The site on this bacterial 3-hydroxyacyl-[acyl-carrier-protein] dehydratase posed a problem of mixed chemistry. Acidic and basic side chains lay among exposed isoleucines and a tyrosine, spread over helix, strands and loops, so an antibody had to cover greasy patches while accommodating charges of both signs.

Target sequence: MITLDIKQIKEIIPQRDPMLFVDEIIVEEPGKRVVGIKYITIKESFFQGHFPGEPIMPGTLIIEAMAQASTFLFYEPEKKFQKLNFYLGIVKDARFLSPVVPECTLKITAEALRLTEESAYVKAKAAIEDKKVCEAELVFVRRKG

Starting antibody Fv: VH: QVQLQHSGGGLEQPGGSLRISCAASGFSVSANNMSWVRQAPGKGLQWVSTIRGFSGSTHYADSVRGRFTVSRDTSKNMVYLQMNSLRVEDTALYYCVKNLGTSYFWGQGTLVTVSS VL: DIQMTQSPATLSVSPGETVTLSCRASQSVDKYLAWYRHKAGQAPMILVSGYGTRASGAPARFSGSGYGTEFTLTITSLQSEDFAVYYCLQNYDSLWTFGQGTKVEVK

Backbone model:
Amino acid sequence: MITLDIKQIKEIIPQRDPMLFVDEIIVEEPGKRVVGIKYITIKESFFQGHFPGEPIMPGTLIIEAMAQASTFLFYEPEKKFQKLNFYLGIVKDARFLSPVVPECTLKITAEALRLTEESAYVKAKAAIEDKKVCEAELVFVRRKG
Amino acid sequence: QVQLQHSGGGLEQPGGSLRISCAASGFSVSANNMSWVRQAPGKGLQWVSTIRGFSGSTHYADSVRGRFTVSRDTSKNMVYLQMNSLRVEDTALYYCVKNLGTSYFWGQGTLVTVSS
Amino acid sequence: DIQMTQSPATLSVSPGETVTLSCRASQSVDKYLAWYRHKAGQAPMILVSGYGTRASGAPARFSGSGYGTEFTLTITSLQSEDFAVYYCLQNYDSLWTFGQGTKVEVK
């Protein structure tokens, strides 16, 4: 089990604020299972417009958070330096089960259904206090080529 | 209601060992980062160690690495700091701190005195 | 290690005044900066963290700002309990670092 703080996350993936949606990563089983943690505060930029007077995290950004966390299924513990840069190619069977409002902690779990060096098929879910708020299947393709 | 109960402080000689404890209630130590922070007489706050809640990974300040060990018993909801090879400069009030996101809660601390 | 430098070291002010305290990080800590008030004989009290968000239970007279390397804490209308030592804390990496503290004392 490997933990990555935000400093290490920023060394590995290219996303930055206001589009960086993981604060911590736990690689539970390399290539098989990862957990991402995102702290949702009222200060998140997207609450300014979604919605004025009624802060609710956009479902598409929950998907983005799930996608960013899922990228760490490609994390290789033996490498000292690595970059994980992928396109999110497909989102399938996305279900939005409860609204996400501040202040909360979003726990994302991602499991590889299939993983190759160039692509992954991933089952991902997001939960708050163990209550599922979103689930989807995601397909990633490595950038570069 | 969140509470942190300290125990195990006291007097020890240089080179000795001591274990201090923090009993948590109102939350799970396995779902929160738990830290030890100390304040020596007349000094500012100094971080000592952290055990991360979700992973259990441990981290230490350079001044204590190799001498102190942070651990937990999740079944008892307890956090421990095992302090070996104690030095006079380890004399301080030791606080147990709960942290997750913007949530922080400090215990009242326990005094550790290291002197001949 | 990320070094946190607070200024001023000491500030002498009267009750009811507004003050601004500063904290500088040796490298970016993004939003991961918290402020504490510490009175002798009491546990430290968190005031703000994360994009300057005021902590639950912290009085409204406290506000924080900053991102990256430069951070401030503003206290409006100082109360008697505000004469204390204030610390900034970074938890951007796994190795927490406190600033050395700013003592706010009555003039």
């Amino acid at each position: 089990m490997i933990t990555l703080d935000i400093k290490q996350i920023k060394e590995i993936i290219p996303q930055r604020d206001p589009m960086l949606f993981v604060d911590e990563i736990i690689v539970e089983e390399p290539g098989k299972r990862v957990v991402g943690i995102k702290y949702i505060t009222i200060k998140e930029s997207f609450f300014q417009g979604h919605f004025p007077g009624e802060p609710i995290m956009p479902g598409t950004l929950i998907i983005e958070a799930m996608a960013q966390a899922s990228t760490f299924l490609f994390y290789e513990p033996e490498k000292k330096f690595q970059k994980l840069n992928f396109y999110l190619g497909i989102v399938k069977d996305a279900r939005f089960l409860s609204p996400v409002v501040p202040e909360c902690t979003l726990k994302i779990t991602a499991e590889a259904l299939r993983l190759t060096e160039e692509s992954a098929y991933v089952k991902a879910k997001a939960a708050i206090e163990d209550k599922k708020v979103c689930e989807a299947e995601l397909v990633f393709v490595r950038r570069k080529g | 209601q969140v509470q942190l109960q300290h125990s195990g402080g006291g007097l020890e000689q240089p080179g000795g060992s001591l274990r201090i404890s923090c009993a948590a209630s109102g939350f799970s130590v396995s779902a929160n980062n738990m830290s030890w922070v100390r304040q020596a007489p007349g000094k500012g706050l100094q971080w000592v160690s952290t055990i991360r809640g979700f992973s259990g990974s441990t981290h230490y300040a350079d001044s204590v690495r190799g001498r102190f060990t942070v651990s937990r018993d999740t079944s008892k909801n307890m956090v421990y700091l095992q302090m070996n090879s104690l030095r006079v400069e380890d004399t301080a009030l030791y606080y147990c701190v709960k942290n997750l996101g913007t949530s922080y809660f400090w215990g009242q601390g326990t005094l550790v005195t290291v002197s001949s | 290690d990320i070094q946190m430098t607070q200024s001023p070291a000491t500030l002498s002010v009267s009750p009811g005044e507004t003050v601004t305290l500063s904290c500088r990080a040796s490298q970016s800590v993004d939003k991961y900066l918290a402020w504490y008030r510490h009175k002798a004989g009491q546990a430290p009290m968190i005031l703000v963290s994360g994009y300057g968000t005021r902590a639950s239970g912290a009085p409204a007279r406290f506000s924080g700002s900053g991102y990256g390397t430069e951070f401030t804490l503003t206290i409006t209308s100082l109360q008697s309990e505000d004469f204390a030592v204030y610390y900034c804390l970074q938890n951007y990496d796994s190795l927490w670092t406190f600033g050395q503290g700013t003592k706010v004392e009555v003039k």

All structures and outcomes here came from computational prediction at the binding interface, and none was measured. Residues are numbered sequentially along each chain, without an antibody numbering scheme. Each design was built on, and compared with, the template: the best design up to that point.

## Design 1: heavy R52K

Heavy R52, in CDR-H2, formed a salt bridge with target E24. With heavy R52K, predicted binding stayed put. The lysine only grazed E24, and heavy L100 lost its packing on target Y39. Keeping a positive charge near the acid may have been enough, even without a close ion pair. The starting design remained the template.

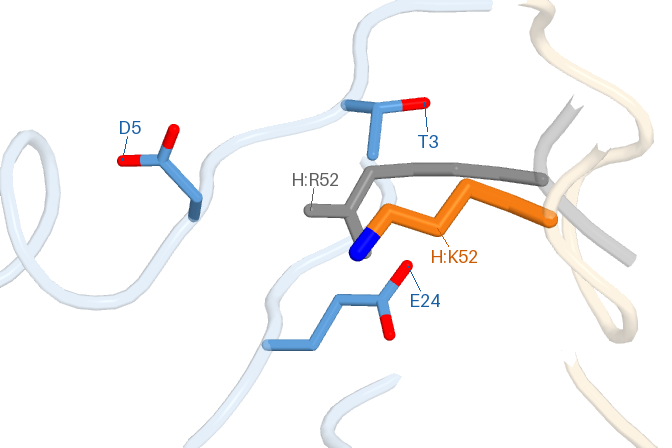
Heavy R52K near target T3, D5 and E24, with the old side chain in gray, the new one in orange and target residues in blue. In every panel, a dashed line is a polar contact in that particular model; the text goes by what most predictions agree on, which may be fewer bonds.

## Design 2: heavy L100V + light T53D

Heavy L100, in CDR-H3, rested on target Y39, while light T53, in CDR-L2, just brushed target K43. In the presence of both changes, modelled binding appeared enhanced. The smaller valine still packed on Y39, and the aspartate made only slight contact with K43. Attraction between that acid and the lysine could have helped, but neither change was tested alone. Both entered the template.

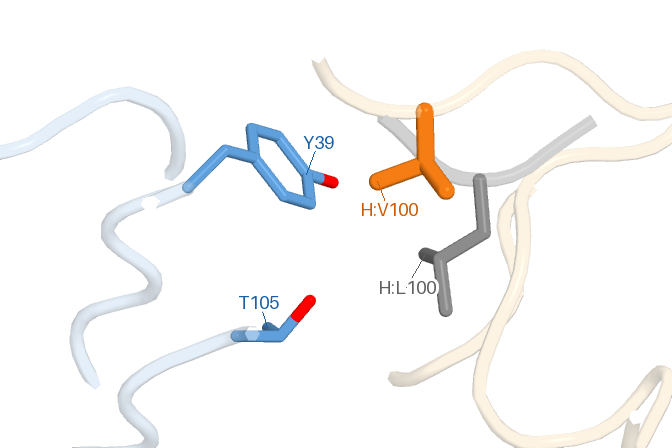
Heavy L100V beside target Y39 and T105.

## Design 3: heavy A31R

Heavy A31, in CDR-H1, had no lasting contact with the target. Binding was computed for heavy A31R, and the change helped. The arginine lay against target E129 and formed a salt bridge with target D130, while light Q27 gained a hydrogen bond to target K7. A long, positive side chain apparently reached an acidic loop that alanine could not. The change was carried forward.

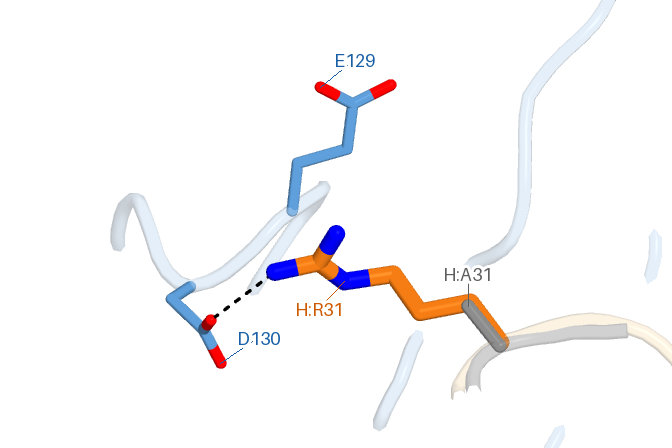
Heavy A31R with target E129 and D130.

## Design 4: heavy T102V + light S94G

Heavy T102, in CDR-H3, skimmed target T41. Light S94, in CDR-L3, hydrogen-bonded to target D5 through both backbone and side chain. This pair of changes impaired predicted binding. The valine found no stable contact, the glycine hardly met D5, and light Y92 lost its backbone-to-backbone hydrogen bond with target K7. Weaker anchoring of CDR-L3 was a plausible cause, though the valine could have contributed. Neither change was kept.

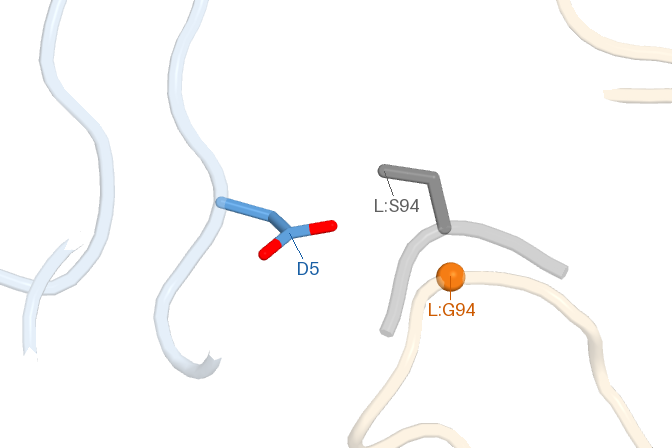
Light S94G next to target D5.

## Design 5: heavy G101D + light Y92W

Heavy G101, in CDR-H3, lightly touched target Y39. Light Y92, in CDR-L3, packed on target I6 and K7 and shared a backbone hydrogen bond with K7. The computed effect of the two changes was a decrease in binding.

The aspartate packed on Y39 but put a negative charge close to target D23. The tryptophan covered target I6, K7 and K10 without the backbone bond, and light Q27 and D93 both lost contact with K7. Charge repulsion, a poorer fit of the larger ring, or both could have been responsible. The template was unchanged.

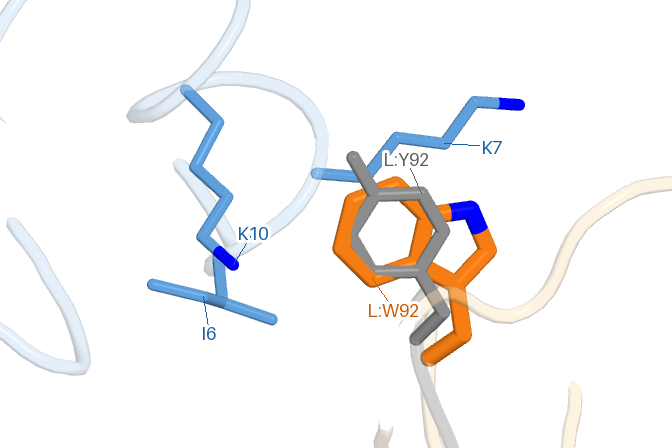
Light Y92W against target I6, K7 and K10.

## Design 6: heavy S57A + heavy Y104F

Heavy S57, in CDR-H2, grazed target T3, and heavy Y104, in CDR-H3, made no consistent target contact. Predicted binding of this variant was stronger than that of the template. The alanine packed on T3, while the phenylalanine still had no steady partner on the target. Each change removed a hydroxyl. A methyl group may have suited T3 better, but an indirect effect on CDR-H3 was also possible. Both changes were adopted.

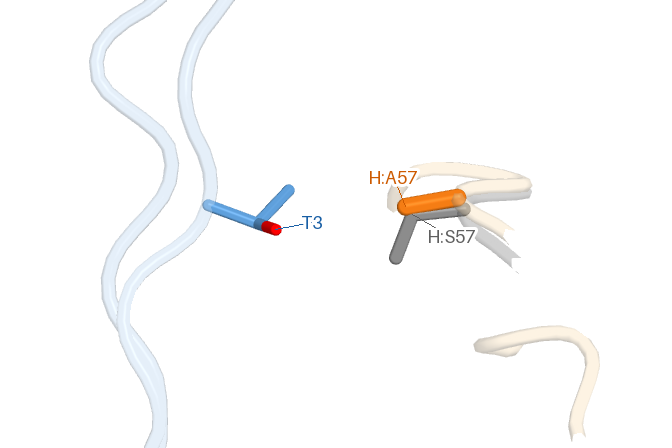
Heavy S57A beside target T3.

## Design 7: light K31H

In the template, light K31 of CDR-L1 formed a salt bridge with target D17. With light K31H, predicted binding went down. The histidine hydrogen-bonded to D17 and light Y32 gained a hydrogen bond to target D23, but the backbone bond between light Y92 and target K7 disappeared. Histidine is mostly uncharged at neutral pH, so it probably complemented the acid less well. Lysine was retained.

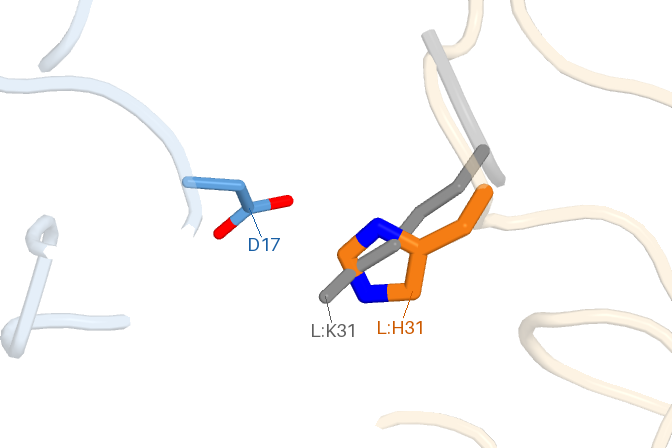
Light K31H with target D17.

## Design 8: heavy R52I

Heavy R52 still held its salt bridge with target E24. In the presence of heavy R52I, modelled binding appeared greatly diminished. The isoleucine scarcely reached E24, and light Y92 lost its backbone bond with target K7. Lysine had also given up the salt bridge without a comparable penalty, which suggested that positive charge near target E24 and D5 mattered more than the exact pairing. The change was discarded.

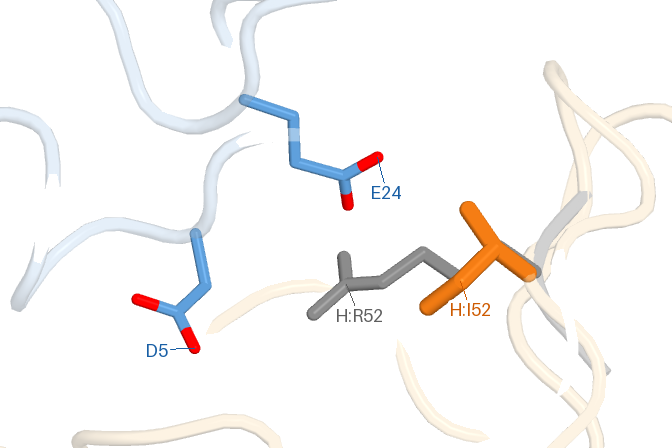
Heavy R52I near target D5 and E24.

## Design 9: heavy R52K

The arginine paired with target E24 was again changed to lysine, this time in the updated template. Binding was computed for heavy R52K, which neither helped nor hurt appreciably. As before, the lysine made only marginal contact with E24. The repeat supported the inference that either basic side chain could serve here. Arginine stayed in the template.

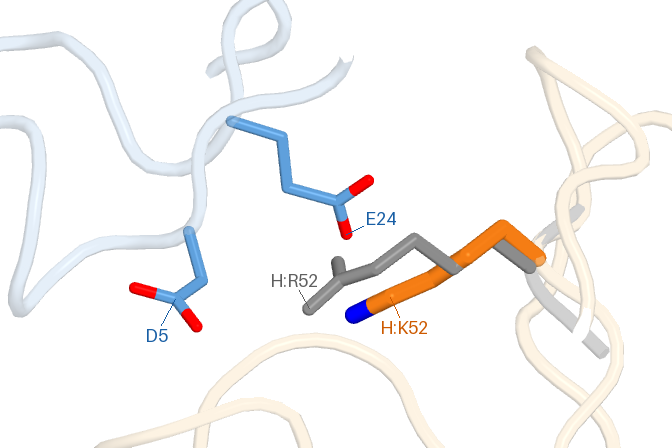
Heavy R52K near target D5 and E24.

## Design 10: light Y32N + light Y92D

Light Y32, in CDR-L1, packed on target I6. Light Y92 covered target I6, K7 and K10 and bonded to the K7 backbone. Replacing both severely impaired predicted binding, and the antibody shifted on the target.

The asparagine hydrogen-bonded to target K43, while the aspartate barely met I6. Heavy N33 swapped its hydrogen bond from target E24 to Y39, heavy R52 packed on E24, and heavy S103 bonded to target E103. Light Q27 lost target K7, and light D53 lost the packing it had by then acquired on K43. Small polar residues probably could not replace two rings over the helix, though their separate costs were unknown. Both tyrosines were kept.

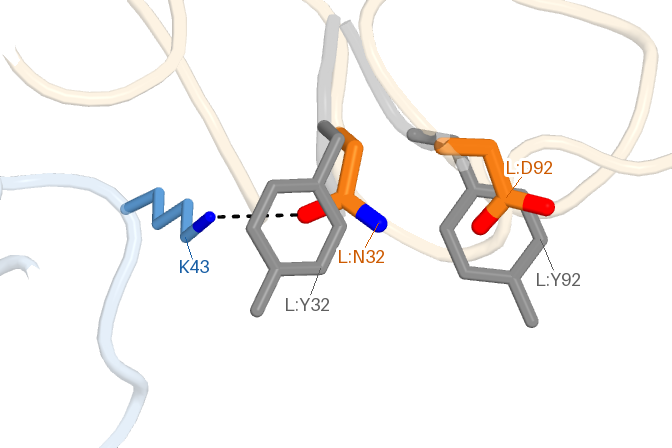
Light Y32N + light Y92D with target K43, the old binder laid onto the new pose.

## Design 11: heavy F54Y

Heavy F54, in CDR-H2, lay across target I37, T105 and K107. The computed effect of heavy F54Y was a decrease in binding. Tyrosine packed on the same residues, and heavy R52 gained contact with target D5, so the contacts did not explain the loss. One possibility was the cost of partly burying a hydroxyl without a partner. Phenylalanine remained.

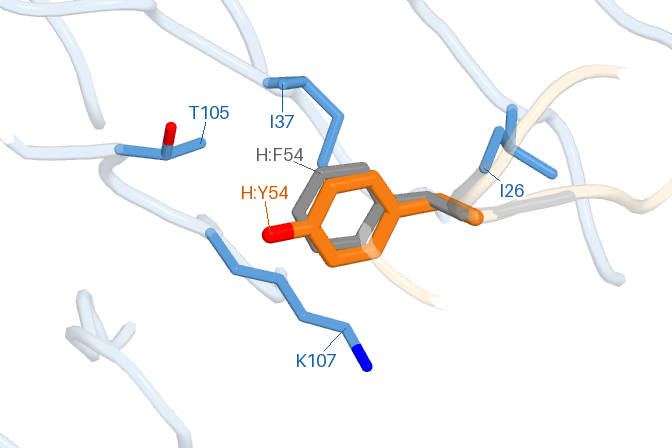
Heavy F54Y among target I26, I37, T105 and K107.

## Design 12: light S94P

Light S94 engaged target D5 with backbone and side-chain hydrogen bonds. Predicted binding of the light S94P variant was weaker than that of the template. Proline, which has neither a backbone NH nor a hydroxyl, merely packed on D5. Light D93 traded its packing on target K7 for a salt bridge, while light Q27 and Y92 lost their hydrogen bonds to K7. The new ion pair apparently did not repay the lost bonds, and the template stood.

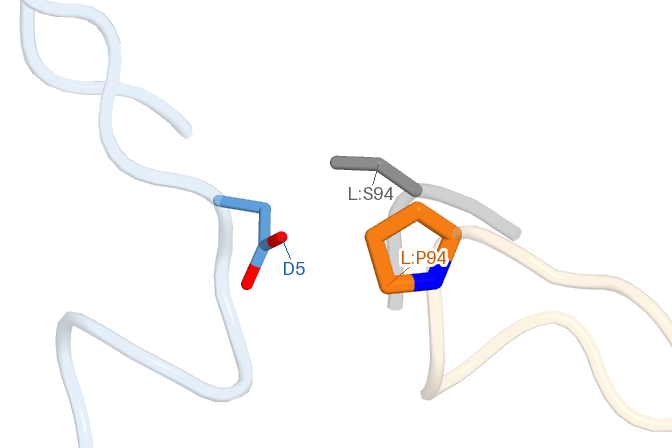
Light S94P against target D5.

## Design 13: heavy V100R

Heavy V100 packed on target Y39. With heavy V100R, predicted binding went up. The arginine preserved that packing and added hydrogen bonds to target T105 and the backbone of target C104. Its long aliphatic stem probably did the work of leucine or valine, while its guanidinium reached polar groups that neither could bond to. This design became the template.

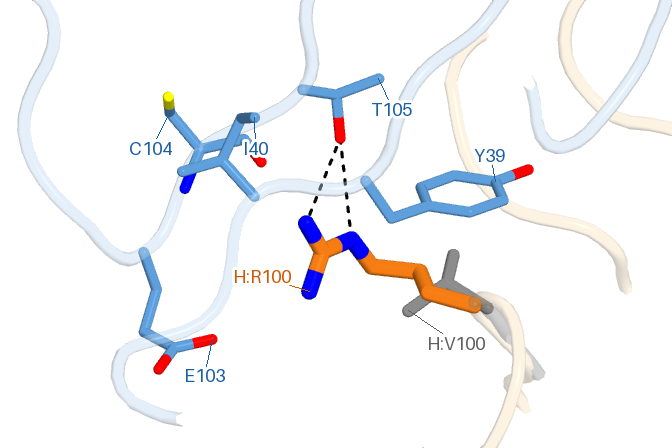
Heavy V100R with target Y39, I40, E103, C104 and T105.

## Design 14: light S94G

Light S94, still hydrogen-bonded to target D5, was now changed to glycine on its own. In the presence of light S94G, modelled binding appeared diminished. Glycine kept the backbone bond to D5 but lacked the side-chain bond. Light Y92 again lost its backbone bond with target K7, while heavy R52 gained packing on target T3. Together with the proline result, this pointed to a role for the serine hydroxyl, perhaps also in steadying the loop. Serine was retained.

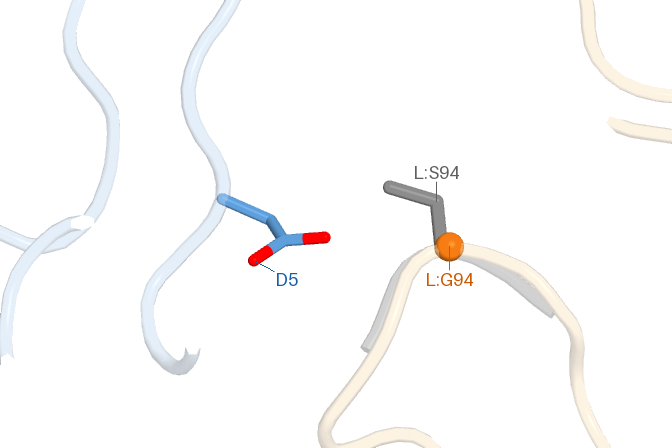
Light S94G next to target D5.

## Design 15: heavy S55T

Heavy S55, in CDR-H2, packed on target I26. Binding was computed for heavy S55T, and the change hurt badly. Threonine touched target M1 as well as I26, and heavy R52 gained contact with target T3. These added contacts did not account for so large a loss. A branched side chain may have crowded the site or strained the loop. The template kept its serine.

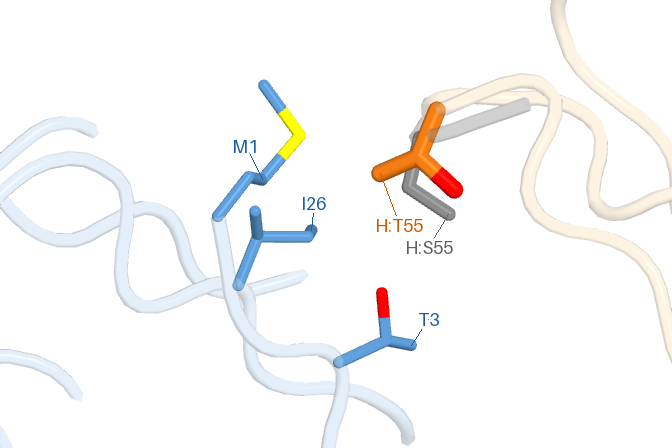
Heavy S55T near target M1, T3 and I26.

## Design 16: heavy R31K + heavy F54R

Heavy R31 lay on target E129 and paired with target D130, while heavy F54 covered target I37, T105 and K107. Changing both sharply impaired predicted binding. The complex could not be modelled with confidence, so no new contacts could be assigned. Arginine at heavy 54 would have replaced a nonpolar ring with a positive charge near K107, a plausible liability, but the lysine's share was unknown. Neither change was kept.

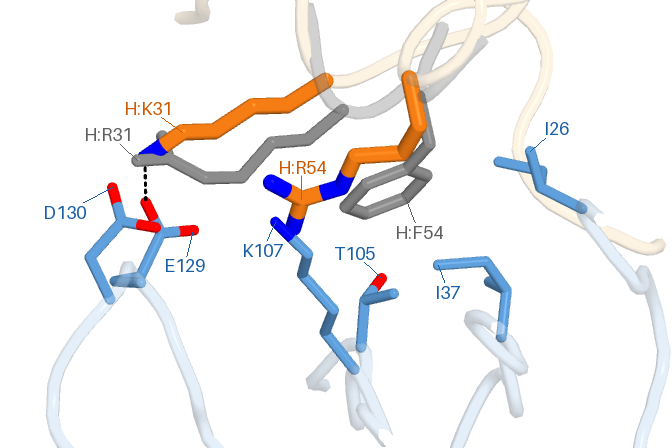
Heavy R31K + heavy F54R with target I26, I37, T105, K107, E129 and D130.

## The resulting antibody

The best design overall was design 13, carrying heavy A31R + S57A + L100R + Y104F and light T53D. Its predicted binding was far stronger than that of the starting antibody, and its interface was modelled with confidence.

Final sequence: VH: QVQLQHSGGGLEQPGGSLRISCAASGFSVSRNNMSWVRQAPGKGLQWVSTIRGFSGATHYADSVRGRFTVSRDTSKNMVYLQMNSLRVEDTALYYCVKNRGTSFFWGQGTLVTVSS VL: DIQMTQSPATLSVSPGETVTLSCRASQSVDKYLAWYRHKAGQAPMILVSGYGDRASGAPARFSGSGYGTEFTLTITSLQSEDFAVYYCLQNYDSLWTFGQGTKVEVK

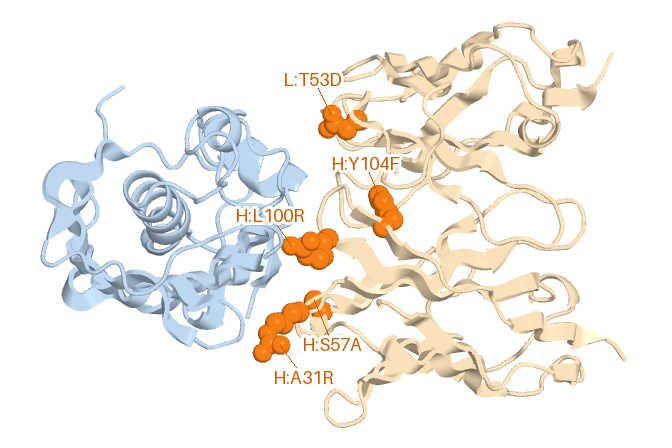
The whole final complex, with the target in pale blue, the binder in pale orange and side chains that differ from the start as orange spheres.

## What this target wanted

The predictions favored positive side chains facing the target's acids: arginine at heavy 31 for D130, arginine or lysine at heavy 52 for E24, and lysine at light 31 for D17. At heavy 100 they favored arginine, which combined packing on target Y39 with hydrogen bonds to C104 and T105.

Aromatic rings covered the nonpolar patches, with phenylalanine at heavy 54 over target I37 and tyrosines at light 32 and 92 over target I6. Serine was preferred at light 94, donating hydrogen bonds to target D5, and at heavy 55, fitting against target I26. Heavy N33 with target E24, light D30 with target K10 and light Y51 with target D17 also contributed contacts but were never varied. Light D53, heavy A57 and heavy F104 were supported only as parts of paired changes.

The predictions argued against removing the charge at heavy 52 or light 31, replacing both light-chain rings with small polar residues, or giving up the hydroxyl at light 94. They also disfavored small additions to CDR-H2, whether a hydroxyl at heavy 54 or a methyl at heavy 55, even when the existing contacts survived.